Student: What is the target?

Tutor: A PqqD family protein from Bacteroidota, possibly just one domain. The site is an exposed strand beside a largely hydrophobic helical surface.

Student: Here is the target sequence: MEPSLIKDIALSDSGFIFNPVTGESFTVNPIGVGILNQLRLGKARQEILDQLVVEFQVDLEQAERDLMDFLNLLKHFRLVSSNE

And the starting nanobody, our first template: QVQLVESGGGLVQAGDSLRLSCAASGLTFSTYIVGWFRQAPGREREFVASINWEGESAYGTDSVKGRFAISRDNAKNTMYLQMNSLKPEDTAVYYCAAAESFGLLYRFAYWGQGTQVTVSS

Structure prediction before any mutation:
């Protein structure tokens, strides 16, 4: 199951996030903004990973671990759904 | 114990300036993303501005950008919001907040009690 942003999550261009279900507010760095925008567009995990590797010219194995860690955090804070 | 205390609010007239301060104890602002939020009666809490440890700022809306400026003084463990050209629409309780790091994600976990800003026409 590919993660997707919960539809009621507000994300600003500056990286501000509000989760109206939990009432929690967050911010993310520019890498995180990029990941979240791709999730909003419905992109699959592999597509997101491929773009990260190209854009930031990072080691693939480390990028994969960092992406998975970030997605798990988003799930923990109820910012993504794992059902689609 | 972490405490954030806002000060500098008050009653002012449209066009005036105010400077809000947020003093912290129990955490060191220089290692946190810190910011200001506001809430007017009957409205949802609104993001106003944030500043990270490198001094990079973000602003919530175009009406705030250019009129408000966030800054920090790490030696005093204090954050500021300079508010210029105040409008009645800026009337709200202003809260300072600090965000805990979880890798690429930062959760605003610490909040002050708020300071009232009232702008009369």
């Amino acid at each position: 199951m590919e993660p997707s942003l919960i539809k009621d999550i507000a994300l600003s261009d500056s990286g501000f996030i509000f989760n109206p279900v939990t009432g929690e507010s967050f911010t993310v760095n520019p890498i995180g903004v990029g990941i979240l925008n791709q999730l909003r567009l419905g992109k699959a995990r592999q597509e997101i990973l491929d773009q990260l590797v190209v854009e930031f010219q990072v080691d693939l194995e480390q990028a994969e671990r960092d992406l998975m860690d970030f997605l798990n955090l988003l799930k923990h804070f109820r910012l993504v759904s794992s059902n689609e | 114990q972490v405490q954030l205390v806002e000060s500098g609010g008050g009653l002012v007239q449209a066009g005036d300036s105010l400077r809000l301060s947020c003093a912290a104890s129990g955490l060191t602002f220089s290692t946190y993303i810190v910011g200001w939020f506001r809430q007017a009666p009957g409205r949802e809490r609104e993001f106003v501005a944030s500043i990270n440890w490198e001094g990079e700022s973000a602003y919530g809306t175009d009406s705030v950008k250019g009129r408000f400026a966030i800054s920090r003084d790490n030696a005093k463990n204090t954050m500021y919001l300079q508010m210029n050209s105040l409008k009645p629409e800026d009337t709200a309780v202003y809260y300072c907040a600090a965000a805990e790091s979880f890798g690429l994600l930062y959760r605003f976990a610490y909040w002050g009690q708020g300071t009232q800003v009232t702008v009369s026409s």

How do they meet?

Tutor: Numbering runs sequentially along each chain, not by an antibody scheme. In the binder's CDR3, L104, Y106 and F108 form backbone hydrogen bonds with target N29, T27 and S25, respectively. Binder F102 and L105 cover hydrophobic side chains, and R107 forms a salt bridge with target E24. All structures and binding effects here are a model's plausible estimates, not measurements.

Student: What does F102->M/Y106->L do to the binder?

Tutor: Predicted affinity falls sharply. Both replacements keep their partners, target L73 and F77 for M102 and T27 for L106, but binder L104 loses its hydrogen bond and packing with target N29. The aromatic rings may help position the loop.

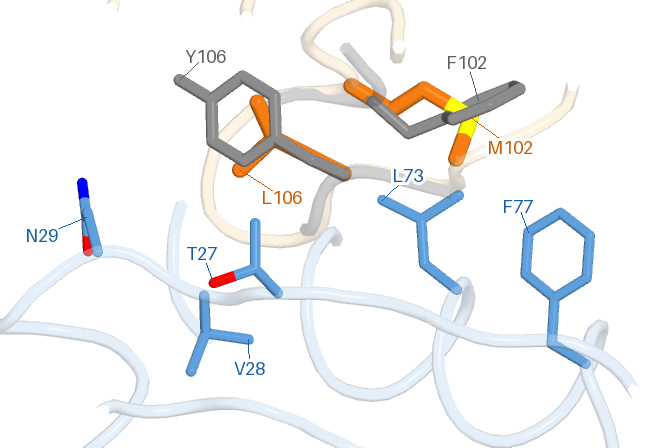
Y106->L/F102->M near target T27, L73 and F77, with old side chains gray, new ones orange and target residues blue. Only one of the repeated predictions is pictured each time, with dashes for its possible hydrogen bonds; the text follows the consensus of the predictions, so the two can differ.

Student: And L104->I/F108->R?

Tutor: It scores far below the template, with no reliable pose. Binder F108 lies across target S25, F26 and T27, where a charged side chain may fit poorly, though branching at 104 could also contribute.

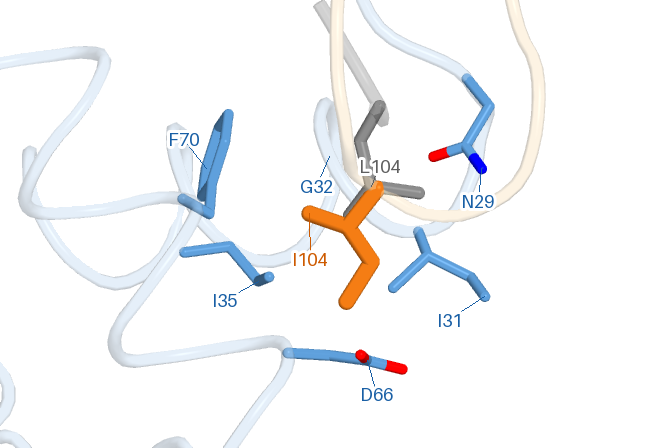
L104->I beside target N29 and F70.

Student: What about L105->D/Y106->M?

Tutor: Predicted binding is much weaker, and the binder's placement is uncertain. Its L105 normally nestles among target F26, V28, F77 and L79, and burying a carboxylate there would probably be costly.

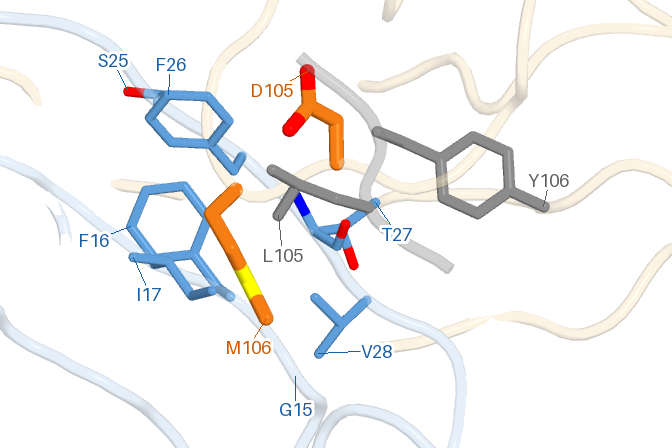
L105->D/Y106->M laid onto the template's pose, near target F26, T27 and V28.

Student: Suppose we take F102->Y/L105->Q/R107->T.

Tutor: That comes out far behind in the prediction, without a dependable pose. Glutamine brings a polar amide to the hydrophobic patch, and threonine cannot form the salt bridge to target E24. Their effects can't be separated from the tyrosine's.

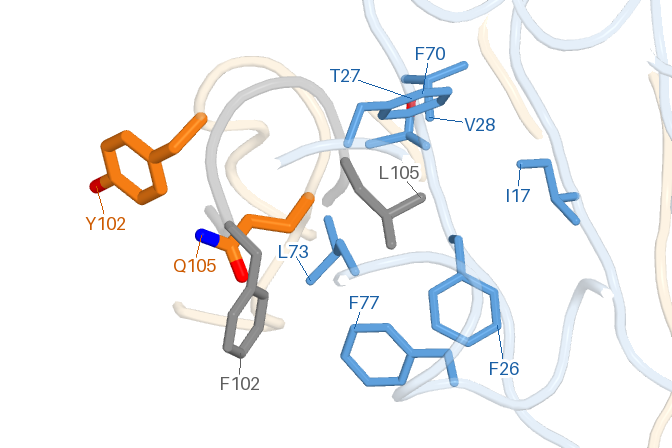
L105->Q/F102->Y with target F26, V28, L73 and F77.

Student: How does Y106->N/R107->S fare?

Tutor: Predicted affinity is far lower, and no clear arrangement emerges. These small polar residues presumably cannot replace tyrosine's packing on target T27 or arginine's reach to E24, F26 and F77.

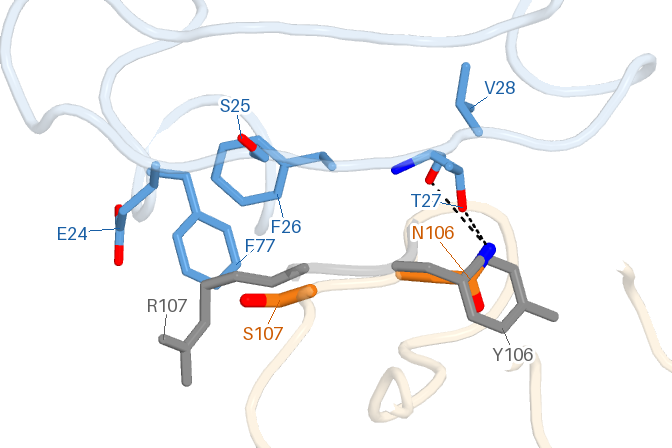
R107->S/Y106->N near target E24, F26 and T27.

Student: And Y59->R/Y106->T?

Tutor: It scores below the template in the prediction. Binder Y59 only grazes target S14, and arginine finds no steady partner. T106 keeps the backbone bond to target T27 but not the packing. New contacts appear elsewhere, yet binder I33 loses T27, and F37 and F108 lose S25, suggesting a shifted fit.

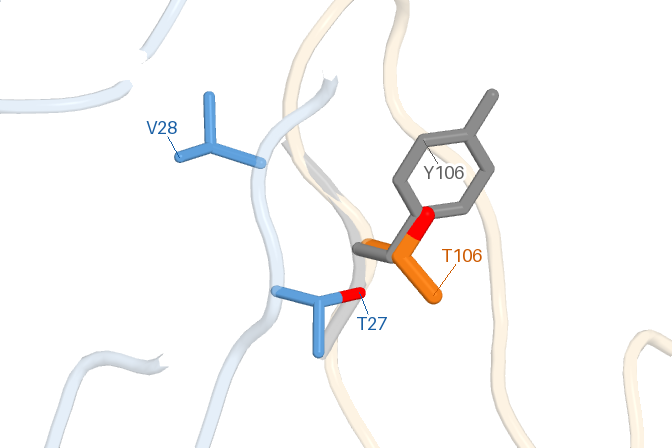
Y106->T beside target T27 and V28.

Student: What happens with L104->G/L105->R/Y106->D?

Tutor: Predicted affinity falls steeply, and the pose is unresolved. The side chain against target F70 disappears and charges replace groups that cover V28 and T27, probably stripping the loop of its hydrophobic grip.

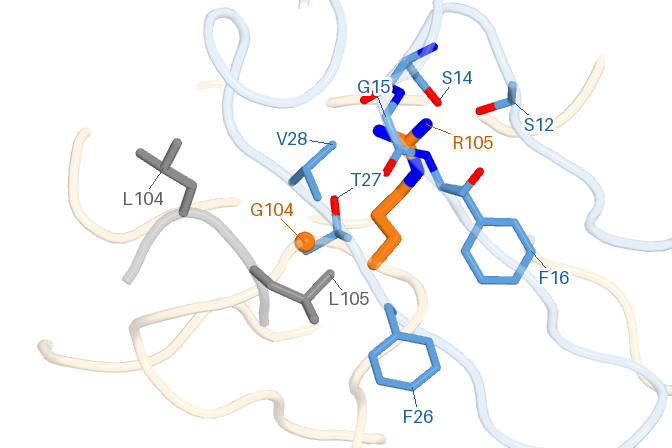
L105->R/L104->G laid onto the template's pose, near target F26, T27 and V28.

Student: What about W53->Q/L104->F?

Tutor: Predicted affinity rises, and this variant becomes the template. Like leucine, F104 bonds to target N29 through its backbone and rests against N29 and F70, but it also reaches I31, I35 and D66. Binder L105 picks up F70 too. Neither residue at 53 holds the target, so the larger ring filling the helical surface is the likelier cause, though it isn't isolated.

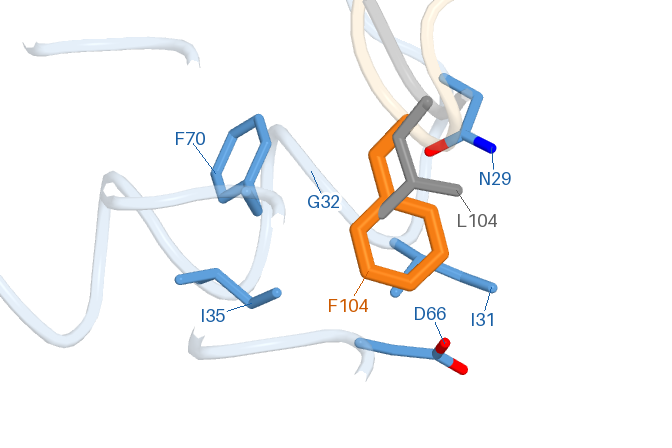
L104->F among target N29, I31, I35, D66 and F70.

Student: From there, F102->W/F108->L?

Tutor: Predicted binding is far weaker, with no trustworthy pose. Tryptophan may be too bulky against target L73 and F77, or leucine may cover the strand from S25 to T27 less well than a flat ring.

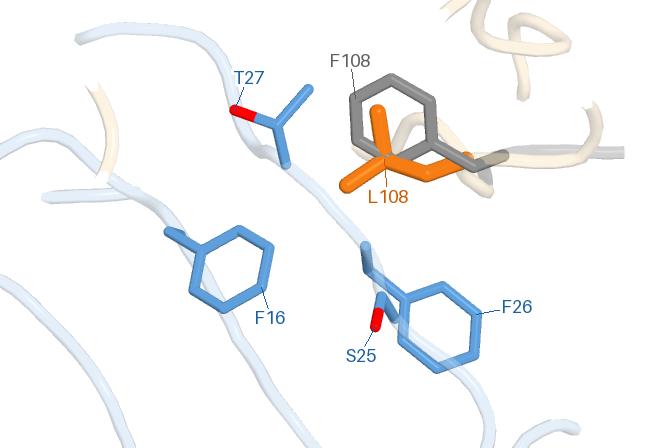
F108->L beside target F16, S25, F26 and T27.

Student: And A58->L/F104->H/R107->T?

Tutor: This variant scores far below the template. Binder L58 now leans on target S14, and H104 adds a hydrogen bond to N29 but gives up I35 and D66. T107 still touches F26 and F77 without the E24 salt bridge, and binder L105 loses V28. The gains apparently cannot repay those losses.

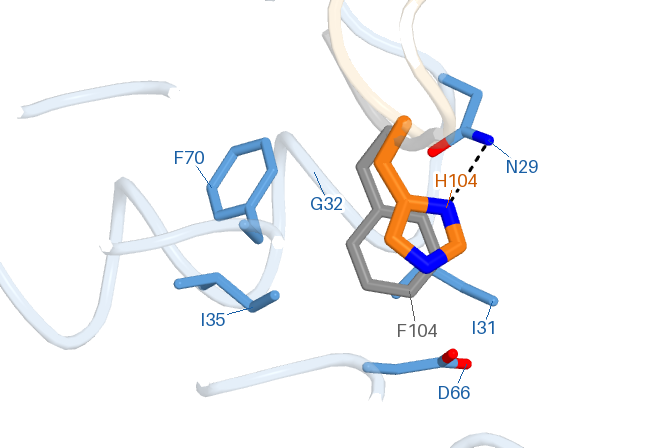
F104->H with target N29, I31, I35 and F70.

Student: How about A58->T/F102->E/F104->I?

Tutor: Predicted affinity is much lower. Binder I104 retains only target F70, losing even the backbone bond to N29. E102 still lies against L73 and F77, probably a poor setting for a charge. T58 makes no lasting contact.

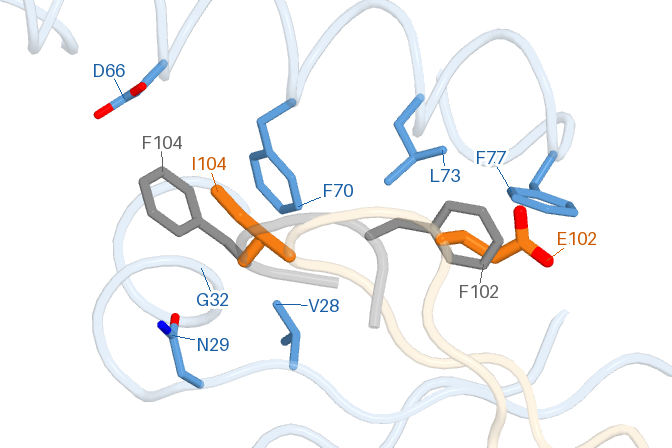
F104->I/F102->E near target N29, F70, L73 and F77.

Student: What does F102->I/L105->W/F108->H give?

Tutor: It comes out well behind in the prediction, and its docking is uncertain. Tryptophan may overfill leucine's space by target V28 and F77, while both phenylalanine contacts are altered too.

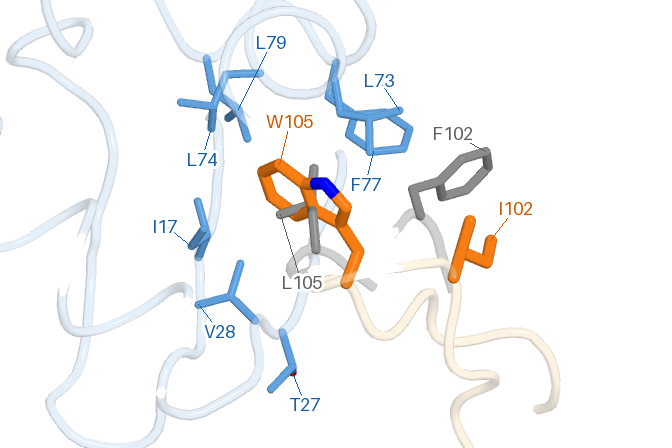
L105->W/F102->I near target V28, L73, F77 and L79.

Student: And F102->I/Y106->M/R107->N?

Tutor: Predicted affinity falls a long way, leaving no convincing pose. The rings against target L73 and T27 go, along with the charge facing E24, and any of these could matter.

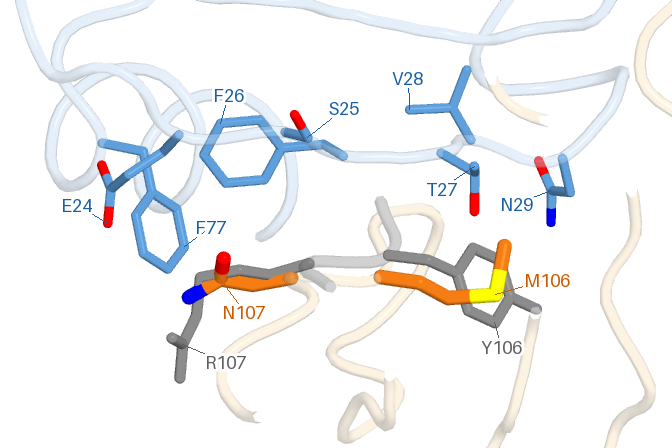
Y106->M/R107->N near target E24, T27 and F77.

Student: What about F102->T/G103->A/F104->Y?

Tutor: Predicted binding is much weaker, with no settled pose. Threonine offers target L73 and F77 less surface, alanine may restrict the loop beside N29, and tyrosine's hydroxyl may crowd the helices. These remain guesses.

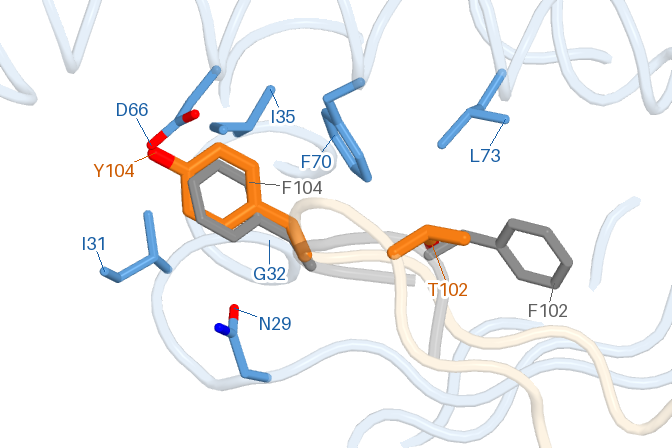
F104->Y/F102->T near target I31, I35, F70 and L73.

Student: Suppose it is F104->R/F108->L.

Tutor: It scores far below the template. Binder R104 forms a salt bridge with target D66 and keeps F70, but loses N29, I31 and I35. L108 stays bonded to the strand, trading T27 for F16, while binder L105 loses V28 and F70. The new charge pair seems insufficient compensation.

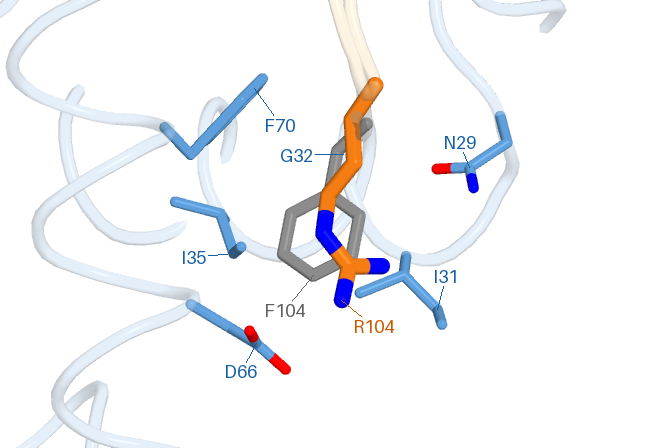
F104->R among target N29, I35, D66 and F70.

Student: And N52->D/A58->T/F104->G?

Tutor: Predicted affinity is lower. Binder G104 keeps the backbone bond to target N29 but none of the ring's packing, a plausible cause, since D52 and T58 make no steady contact. The contacts don't fully explain why this costs less than the variants with larger replacements at 104, whose accompanying substitutions differ.

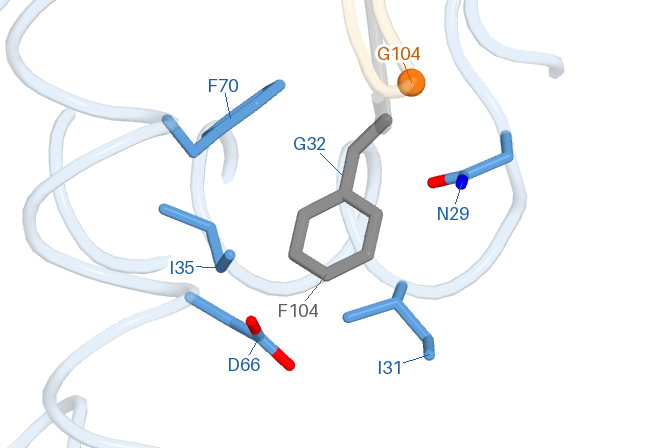
F104->G beside target N29, I31, I35 and F70.

Student: How does I33->L/A58->T/F102->Y fare?

Tutor: It comes out ahead in the prediction and becomes the template. In CDR1, L33 keeps isoleucine's contact with target T27. In CDR2, T58 sits against S14, which alanine only brushes. Y102 preserves the aromatic contact with L73 and F77. The fit may be snugger, but no single substitution earns the credit: T58 and Y102 each appear in losing variants too.

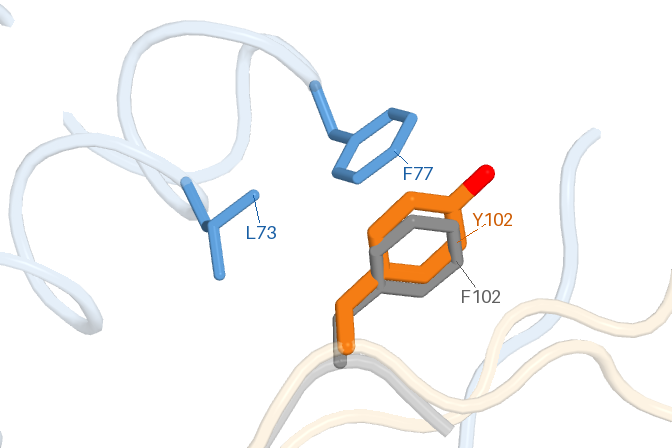
F102->Y against target L73 and F77.

Student: And Y102->I/L105->F/R107->E?

Tutor: Predicted affinity falls heavily, and the pose becomes unreliable. Glutamate would likely repel target E24, while phenylalanine may crowd V28 and isoleucine removes the ring beside L73.

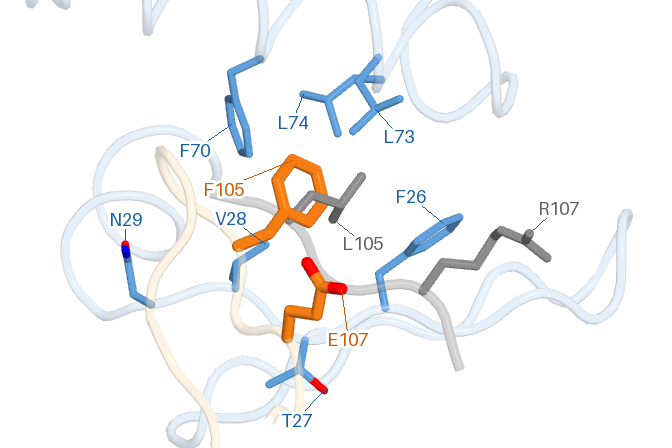
L105->F/R107->E near target F26, V28 and F70.

Student: Which design is best overall?

Tutor: The one carrying I33->L/W53->Q/A58->T/F102->Y/L104->F. It scores far above the start, with a confidently modelled interface.

Its sequence is: QVQLVESGGGLVQAGDSLRLSCAASGLTFSTYLVGWFRQAPGREREFVASINQEGESTYGTDSVKGRFAISRDNAKNTMYLQMNSLKPEDTAVYYCAAAESYGFLYRFAYWGQGTQVTVSS

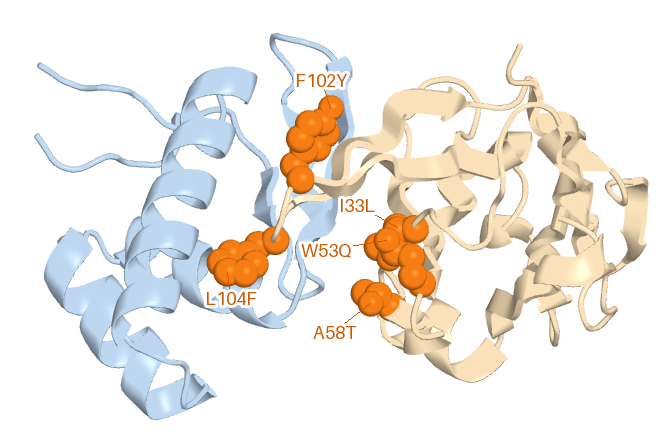
The final complex, with the target pale blue, the binder pale orange and side chains that differ from the start as orange spheres.

Student: So what does this target want from a binder?

Tutor: The predictions favor a CDR3 whose backbone at 104, 106 and 108 pairs with target N29, T27 and S25. They favor phenylalanine at 104 against target I31, I35 and F70, leucine at 105 against F26, V28 and F77, and tyrosine or phenylalanine at 102 against L73 and F77. Binder Y106 and F108 supply rings along the strand, R107 answers target E24, and framework F37 and F47 cover target F16.

Substitutions always come in groups here, so individual preferences are inferences. Still, the predictions argue against charged or small polar residues at the hydrophobic contacts, extra bulk at 105, losing the arginine at 107, and trading broad packing for an isolated polar bond.